The binder covers a surface of a CBM-cenC domain-containing protein from Verrucomicrobiaceae that is built mostly of loops, with a few strand residues alongside. Aromatic rings and glycines lie there among charged side chains.

Target sequence: MNTRARLLICALTASFTTAVFGQTPTTKKVNLLANPSFEDGQGWWDFSSYHSRGVISVDETETRDGKKSIRIENPSGEDSFLKQTVTVKPKTRYRLTGYIKTQDVVVKGRGATLSLDGGFEHTESITGKKSWTKVTLEFESGAATSIKIGPRLGHHGSMAKGVAWFDDLTLIELGPSRKR

Starting minibinder, 66 residues: MSELAKRMLKELEELVDENFDLEHFIKDMKKIFEKKFGKGEELQKEFKKIEEEYKKVYEEIEEEMK

The predicted pose of the binder on its target:
């Protein structure tokens, strides 16, 4: 049996479920992020911090899903940002979700979020010590055809200290922007 | 105060604490608005006015946080 026949049979045998190839009745949204659960380590993601103090690592013991997560540590106040560039459609709505875990995140401004680079858009901020928490941000692309987006610890001069883990990220297209 | 300045002031007030980095904030705000509006002379004039106002507001906020 060749590889194409295996793929076809697998798709057909899973037709009574929604998980295998999009038997989902309405719509199946494609995740626009590459390596969204960090199973390929930091691949497709670019890390930076404003004062170069942030420390990034792949963590194989603290995970929300799969075998790996990304761990960002700010040993002192810092704004650390892990970004992926994504092609988007202008005037289009998107939803960003993911899971954040924190330990000893200290800041009054913003701690751990998922954020857009070059804008004000961010998820709720997670601080202190929190188990895996789902965060969500809906946003519009406006005139943009390309965005940078991802895990962040700190934000626009808000300098957070502590440790955050990120895993299981999703970016999906929701449809055209609504004008009101 | 322009709508841009009001938006930046709102952001500043949400973010300030004892470890706040104003230089980083201003750099990021410039990046955001230059991306949206370009580096035209009009925007540079707006930023000059905003920076003067923000230095005053930041000094007041920092004093209150003592």

All structures here are predicted, and each effect on binding is a computed judgment of the modelled interface, not a measurement. Every mutant carries substitutions in the binder and is compared with the parent, the best design so far.

R7L+N19D changes R7 in helix 1, which rests on target F120, and loop residue N19, which grazes target G157 and M159. Predicted affinity rises, and this mutant becomes the parent. Both positions keep their contacts, while the pose shifts and binder M8 also reaches F120. Leucine probably suits the aromatic ring better than charged arginine, though the two substitutions are not separated.

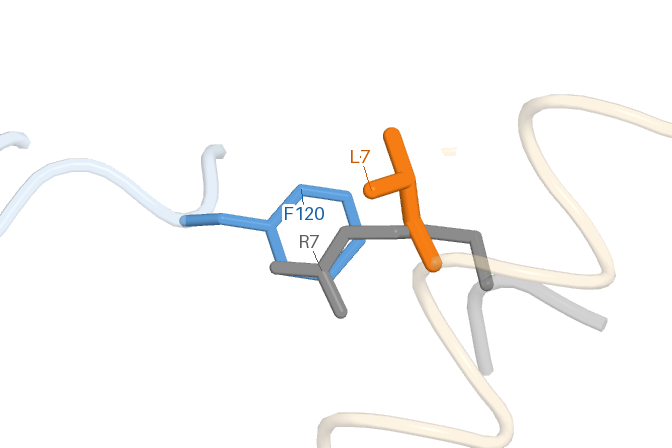
R7L beside target F120, with the old side chain gray, the new one orange and the target blue. The close-ups each come from a single predicted structure, whose polar contacts are dashed; a bond that most other predictions lack is treated as absent in the text.

A5Q replaces a helix 1 alanine that has no steady target contact. Computed binding goes down. Binder F33 gains target F120, but binder L4 and M8 leave it, and binder L15 leaves target G109. Glutamine makes no steady contact either, so it may act by changing how the helix sits.

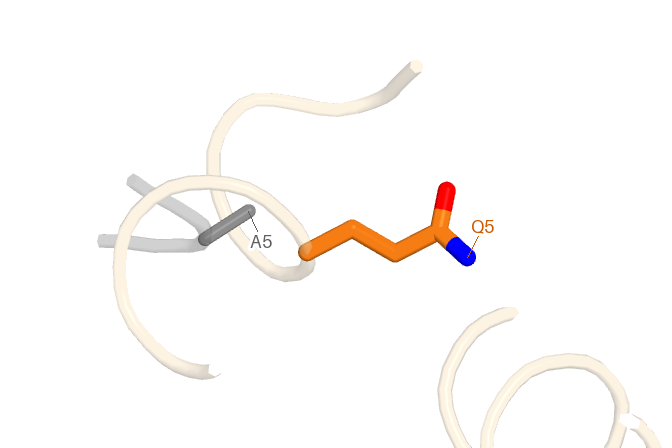
A5Q, with no target residue close enough to draw.

L4V shortens a helix 1 side chain lying against target F120. Predicted affinity falls. Valine loses that contact and the pose shifts; binder F33 reaches F120, while binder M8 and L15 lose target F120 and G109, respectively. Leucine's reach seems to matter.

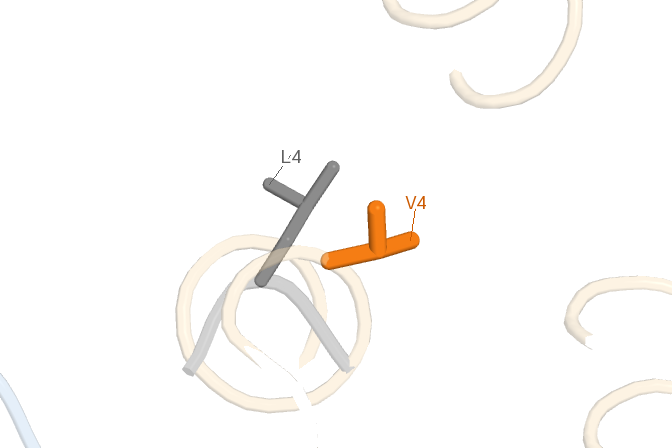
L4V, with the old binder laid onto the new pose and no target residue near enough to draw.

In M8E+K27R, the old methionine touches target F120 and the old lysine, in helix 2, touches target Y50. The pair lowers computed binding. Both contacts persist, but in a shifted pose binder E11 leaves F120 and binder E14 loses its salt bridge to target R110. A carboxylate against a nonpolar ring is a plausible cause, although K27R may contribute.

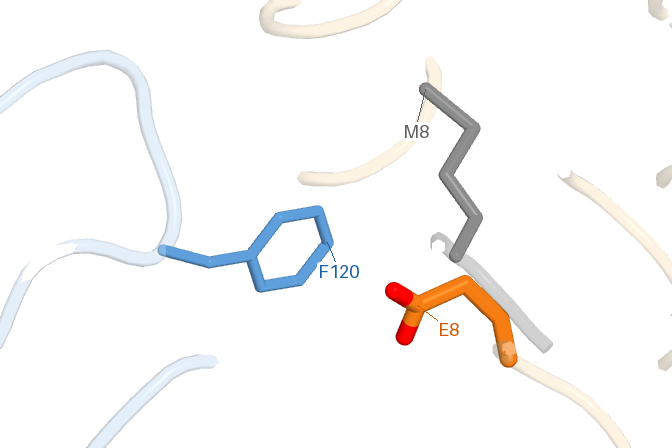
M8E beside target F120.

F25H+I26L alters helix 2, where F25 leans on target H156 and I26 has no steady contact. Predicted affinity holds about level, and the parent stays. Binder H25 still lies against H156 and adds a hydrogen bond to its backbone. Binder E11 also gains a hydrogen bond to H156 while binder D28 loses one, so gains and losses may cancel.

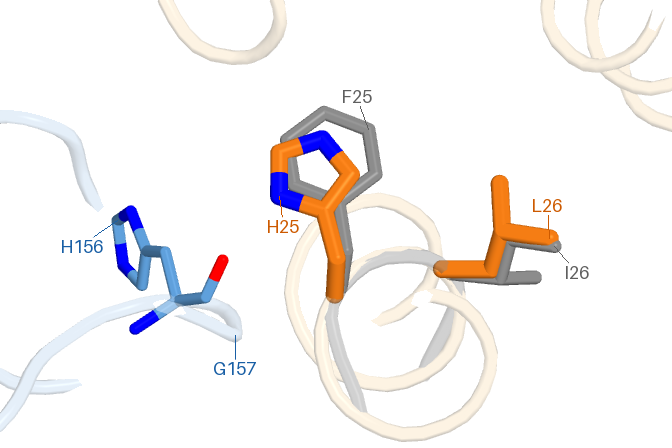
F25H+I26L near target H156 and G157, with the old binder laid onto the new pose.

V16L+D17S lies in the binder's loop: V16 brushes target K108, and D17 rests against K108 and hydrogen-bonds to its backbone. Computed binding drops. S17 keeps the touch without the hydrogen bond, and L16 has no steady contact. Serine may be too short to stand in for aspartate, but either substitution could be responsible.

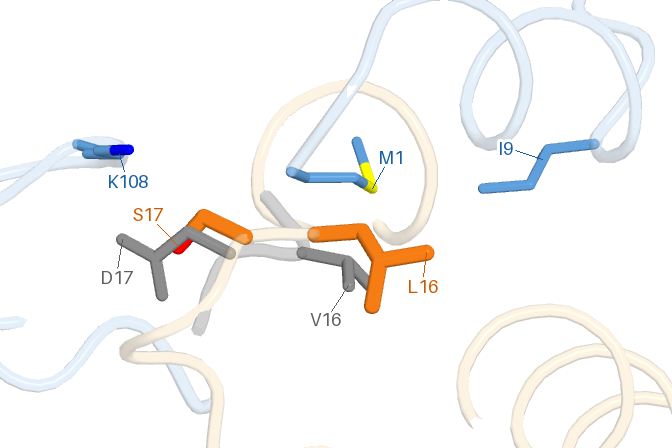
V16L+D17S with target M1, I9 and K108, the old binder laid onto the new pose.

D17I+H24L replaces the same aspartate and H24 of helix 2, which touches target Y50, D79, H156 and G157 and hydrogen-bonds to D79. Predicted affinity falls sharply. The mutant cannot be placed reliably on the target, so its contacts are unknown. Putting nonpolar side chains at both hydrogen-bonding sites may be too disruptive.

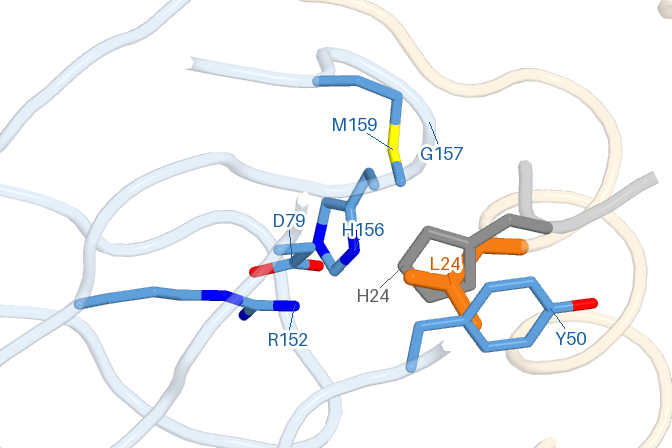
H24L laid onto the parent's pose, among target Y50, D79, R152, H156, G157 and M159.

D28N removes a helix 2 charge that forms a salt bridge with target R152 but sits near the like-charged target D79; D28 also touches and hydrogen-bonds to target H156. Computed binding is essentially unchanged, and the parent is kept. N28 only rests on H156, which now hydrogen-bonds to binder E11. Relief of the repulsion may offset the lost salt bridge.

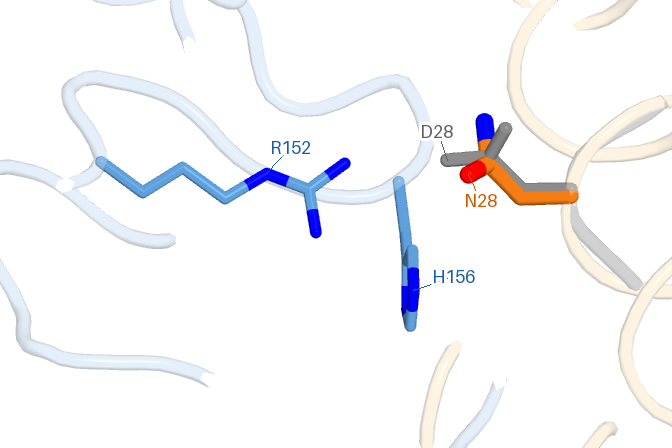
D28N beside target R152 and H156, with the old binder laid onto the new pose.

D17M+F25M puts methionine in place of both the aspartate at target K108 and the ring on target H156. Computed binding goes far down. No dependable pose emerges to explain it. Every mutant lacking D17 has fared worse, which suggests a preference for aspartate, though each carries a second substitution.

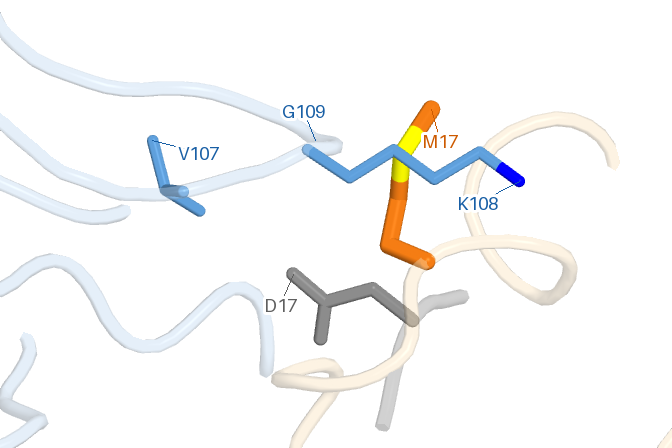
D17M laid onto the parent's pose, near target V107, K108 and G109.

L7V trims the leucine resting on target F120. The result is a fall in predicted affinity. Valine still touches the ring, but binder M8 no longer does. Taken with the starting arginine, this suggests that position 7 suits a nonpolar side chain of leucine's length; valine is also a poorer helix former.

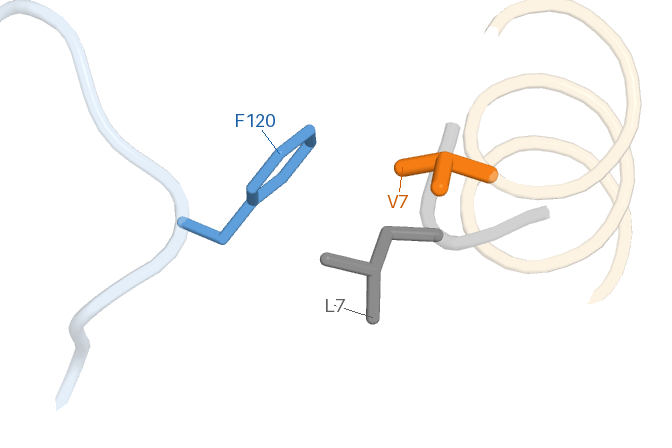
L7V beside target F120.

M8V+D21Y changes M8, on target F120, and loop residue D21, which hydrogen-bonds to target H51, touches target M159 and pairs backbone to backbone with target G157. Predicted affinity drops steeply. The pose shifts, with V8 still on F120. Y21 keeps the backbone bond and lies against target Y50, H51 and M159, but the hydrogen bond to H51 is gone. Bulk may be a poor trade for that polar link, and the shorter valine may add to the cost.

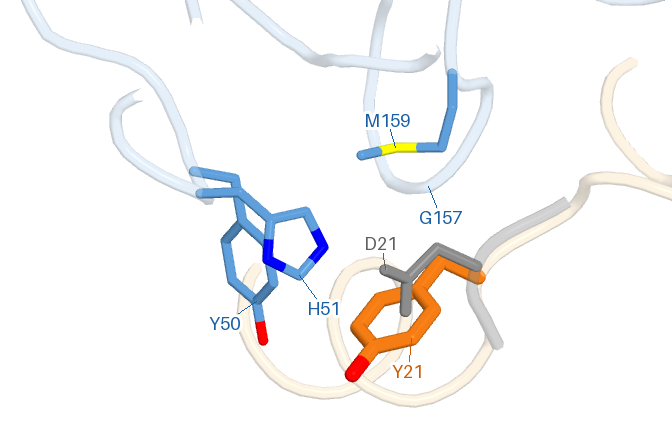
D21Y among target Y50, H51, G157 and M159, with the old binder laid onto the new pose.

Y54I replaces a helix 3 tyrosine with no steady target contact. Computed binding goes up, and the substitution joins R7L+N19D in the parent. Isoleucine makes no steady contact either, so the interface does not explain the gain; better packing within the binder is one possibility.

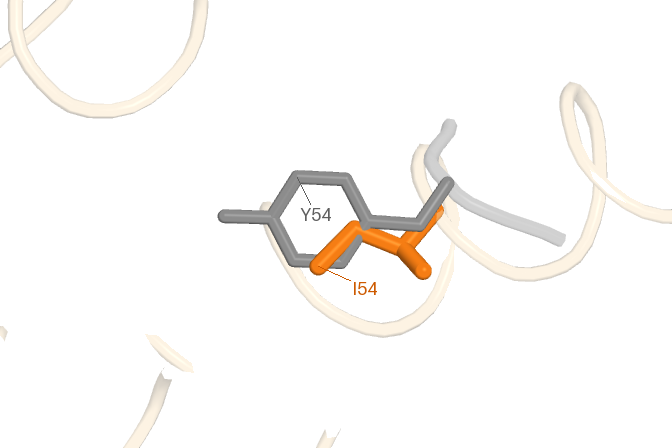
Y54I, with no target residue within drawing range.

E13Y+E53I exchanges glutamates in helices 1 and 3, neither in lasting contact with the target. Predicted affinity hardly moves, and neither substitution is kept. Binder K31 picks up target G118, but the new side chains stay off the interface, which probably explains the tolerance.

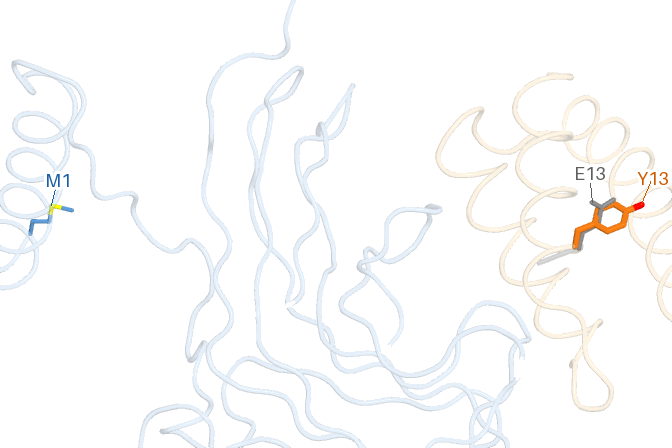
E13Y near target M1.

H24G+K35T removes the histidine lying among target Y50, D79, H156 and G157, and shortens a helix 2 lysine touching target G118. Predicted affinity rises, making this the parent. G24 only grazes Y50, and T35 only grazes G118. Binder D28 gains a hydrogen bond to Y50 and binder D21 settles against target H51 and G157, although binder D17 loses its hydrogen bond to target K108. Glycine may allow a closer approach that leucine would not, but neither H24 substitution is tested alone.

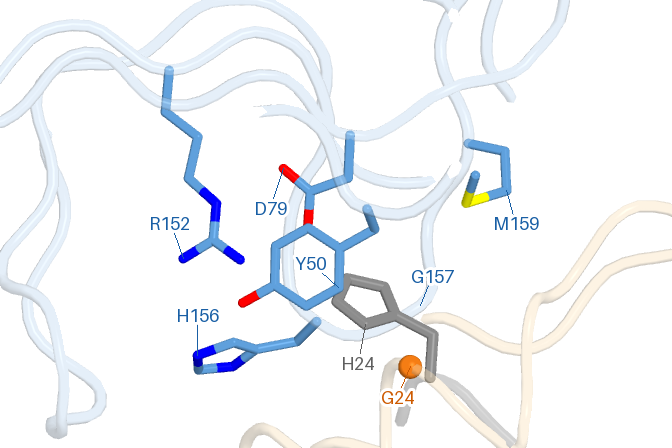
H24G among target Y50, D79, R152, H156, G157 and M159.

F25Y+D28S changes two residues resting on target H156, with D28 also hydrogen-bonded to target Y50 and salt-bridged to target R152. Computed binding goes down by a wide margin. Both new residues touch H156, but the links to Y50 and R152 vanish, and binder D21 no longer nestles against target H51 and G157. Since D28N gives up the salt bridge at no clear cost in an earlier parent, serine's small size, the lost Y50 bond or the added tyrosine hydroxyl may matter more.

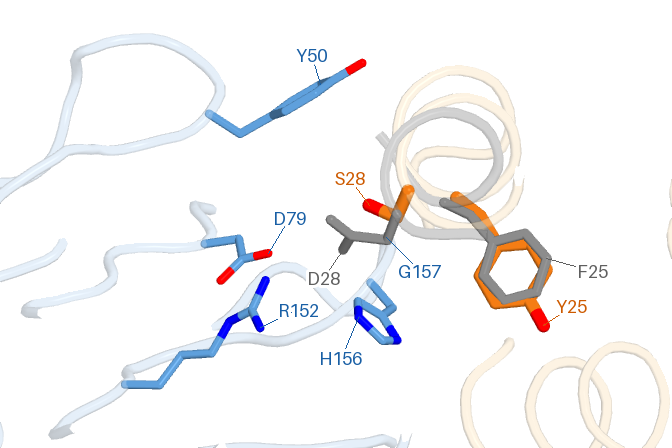
F25Y+D28S with target Y50, D79, R152, H156 and G157.

The best design is R7L+N19D+H24G+K35T+Y54I, with a confidently modelled interface and computed binding far above the start.

Its sequence: MSELAKLMLKELEELVDEDFDLEGFIKDMKKIFETKFGKGEELQKEFKKIEEEIKKVYEEIEEEMK

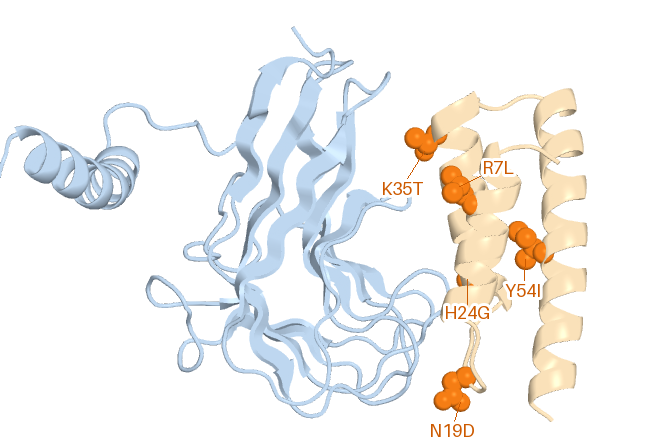
The whole final complex, with the target pale blue, the binder pale orange and side chains that differ from the start as orange spheres.

The predictions favor a nonpolar cluster around target F120, made of binder L4, L7, M8, M29 and I32, with leucine preferred to valine at 4 and 7. Beside it, binder E11 and E14 pair with target R110, and binder L15 covers target G109, R110 and H156. In the binder's loop, aspartates appear best at 17, against target K108, and at 21, hydrogen-bonded to target H51.

Along helix 2, the favored designs have phenylalanine or histidine at 25 against target H156, aspartate at 28 facing target Y50 and R152 (asparagine is tolerated while binder H24 is present), and K31 paired with target D117. Glycine at 24 with threonine at 35 is favored as a pair. Away from the interface, alanine is preferred to glutamine at 5, and isoleucine to tyrosine at 54. On the evidence of double mutants only, the predictions argue against charge or a short branched residue at 8, replacing D17, bulk at 21, leucine at 24, and tyrosine at 25 combined with serine at 28.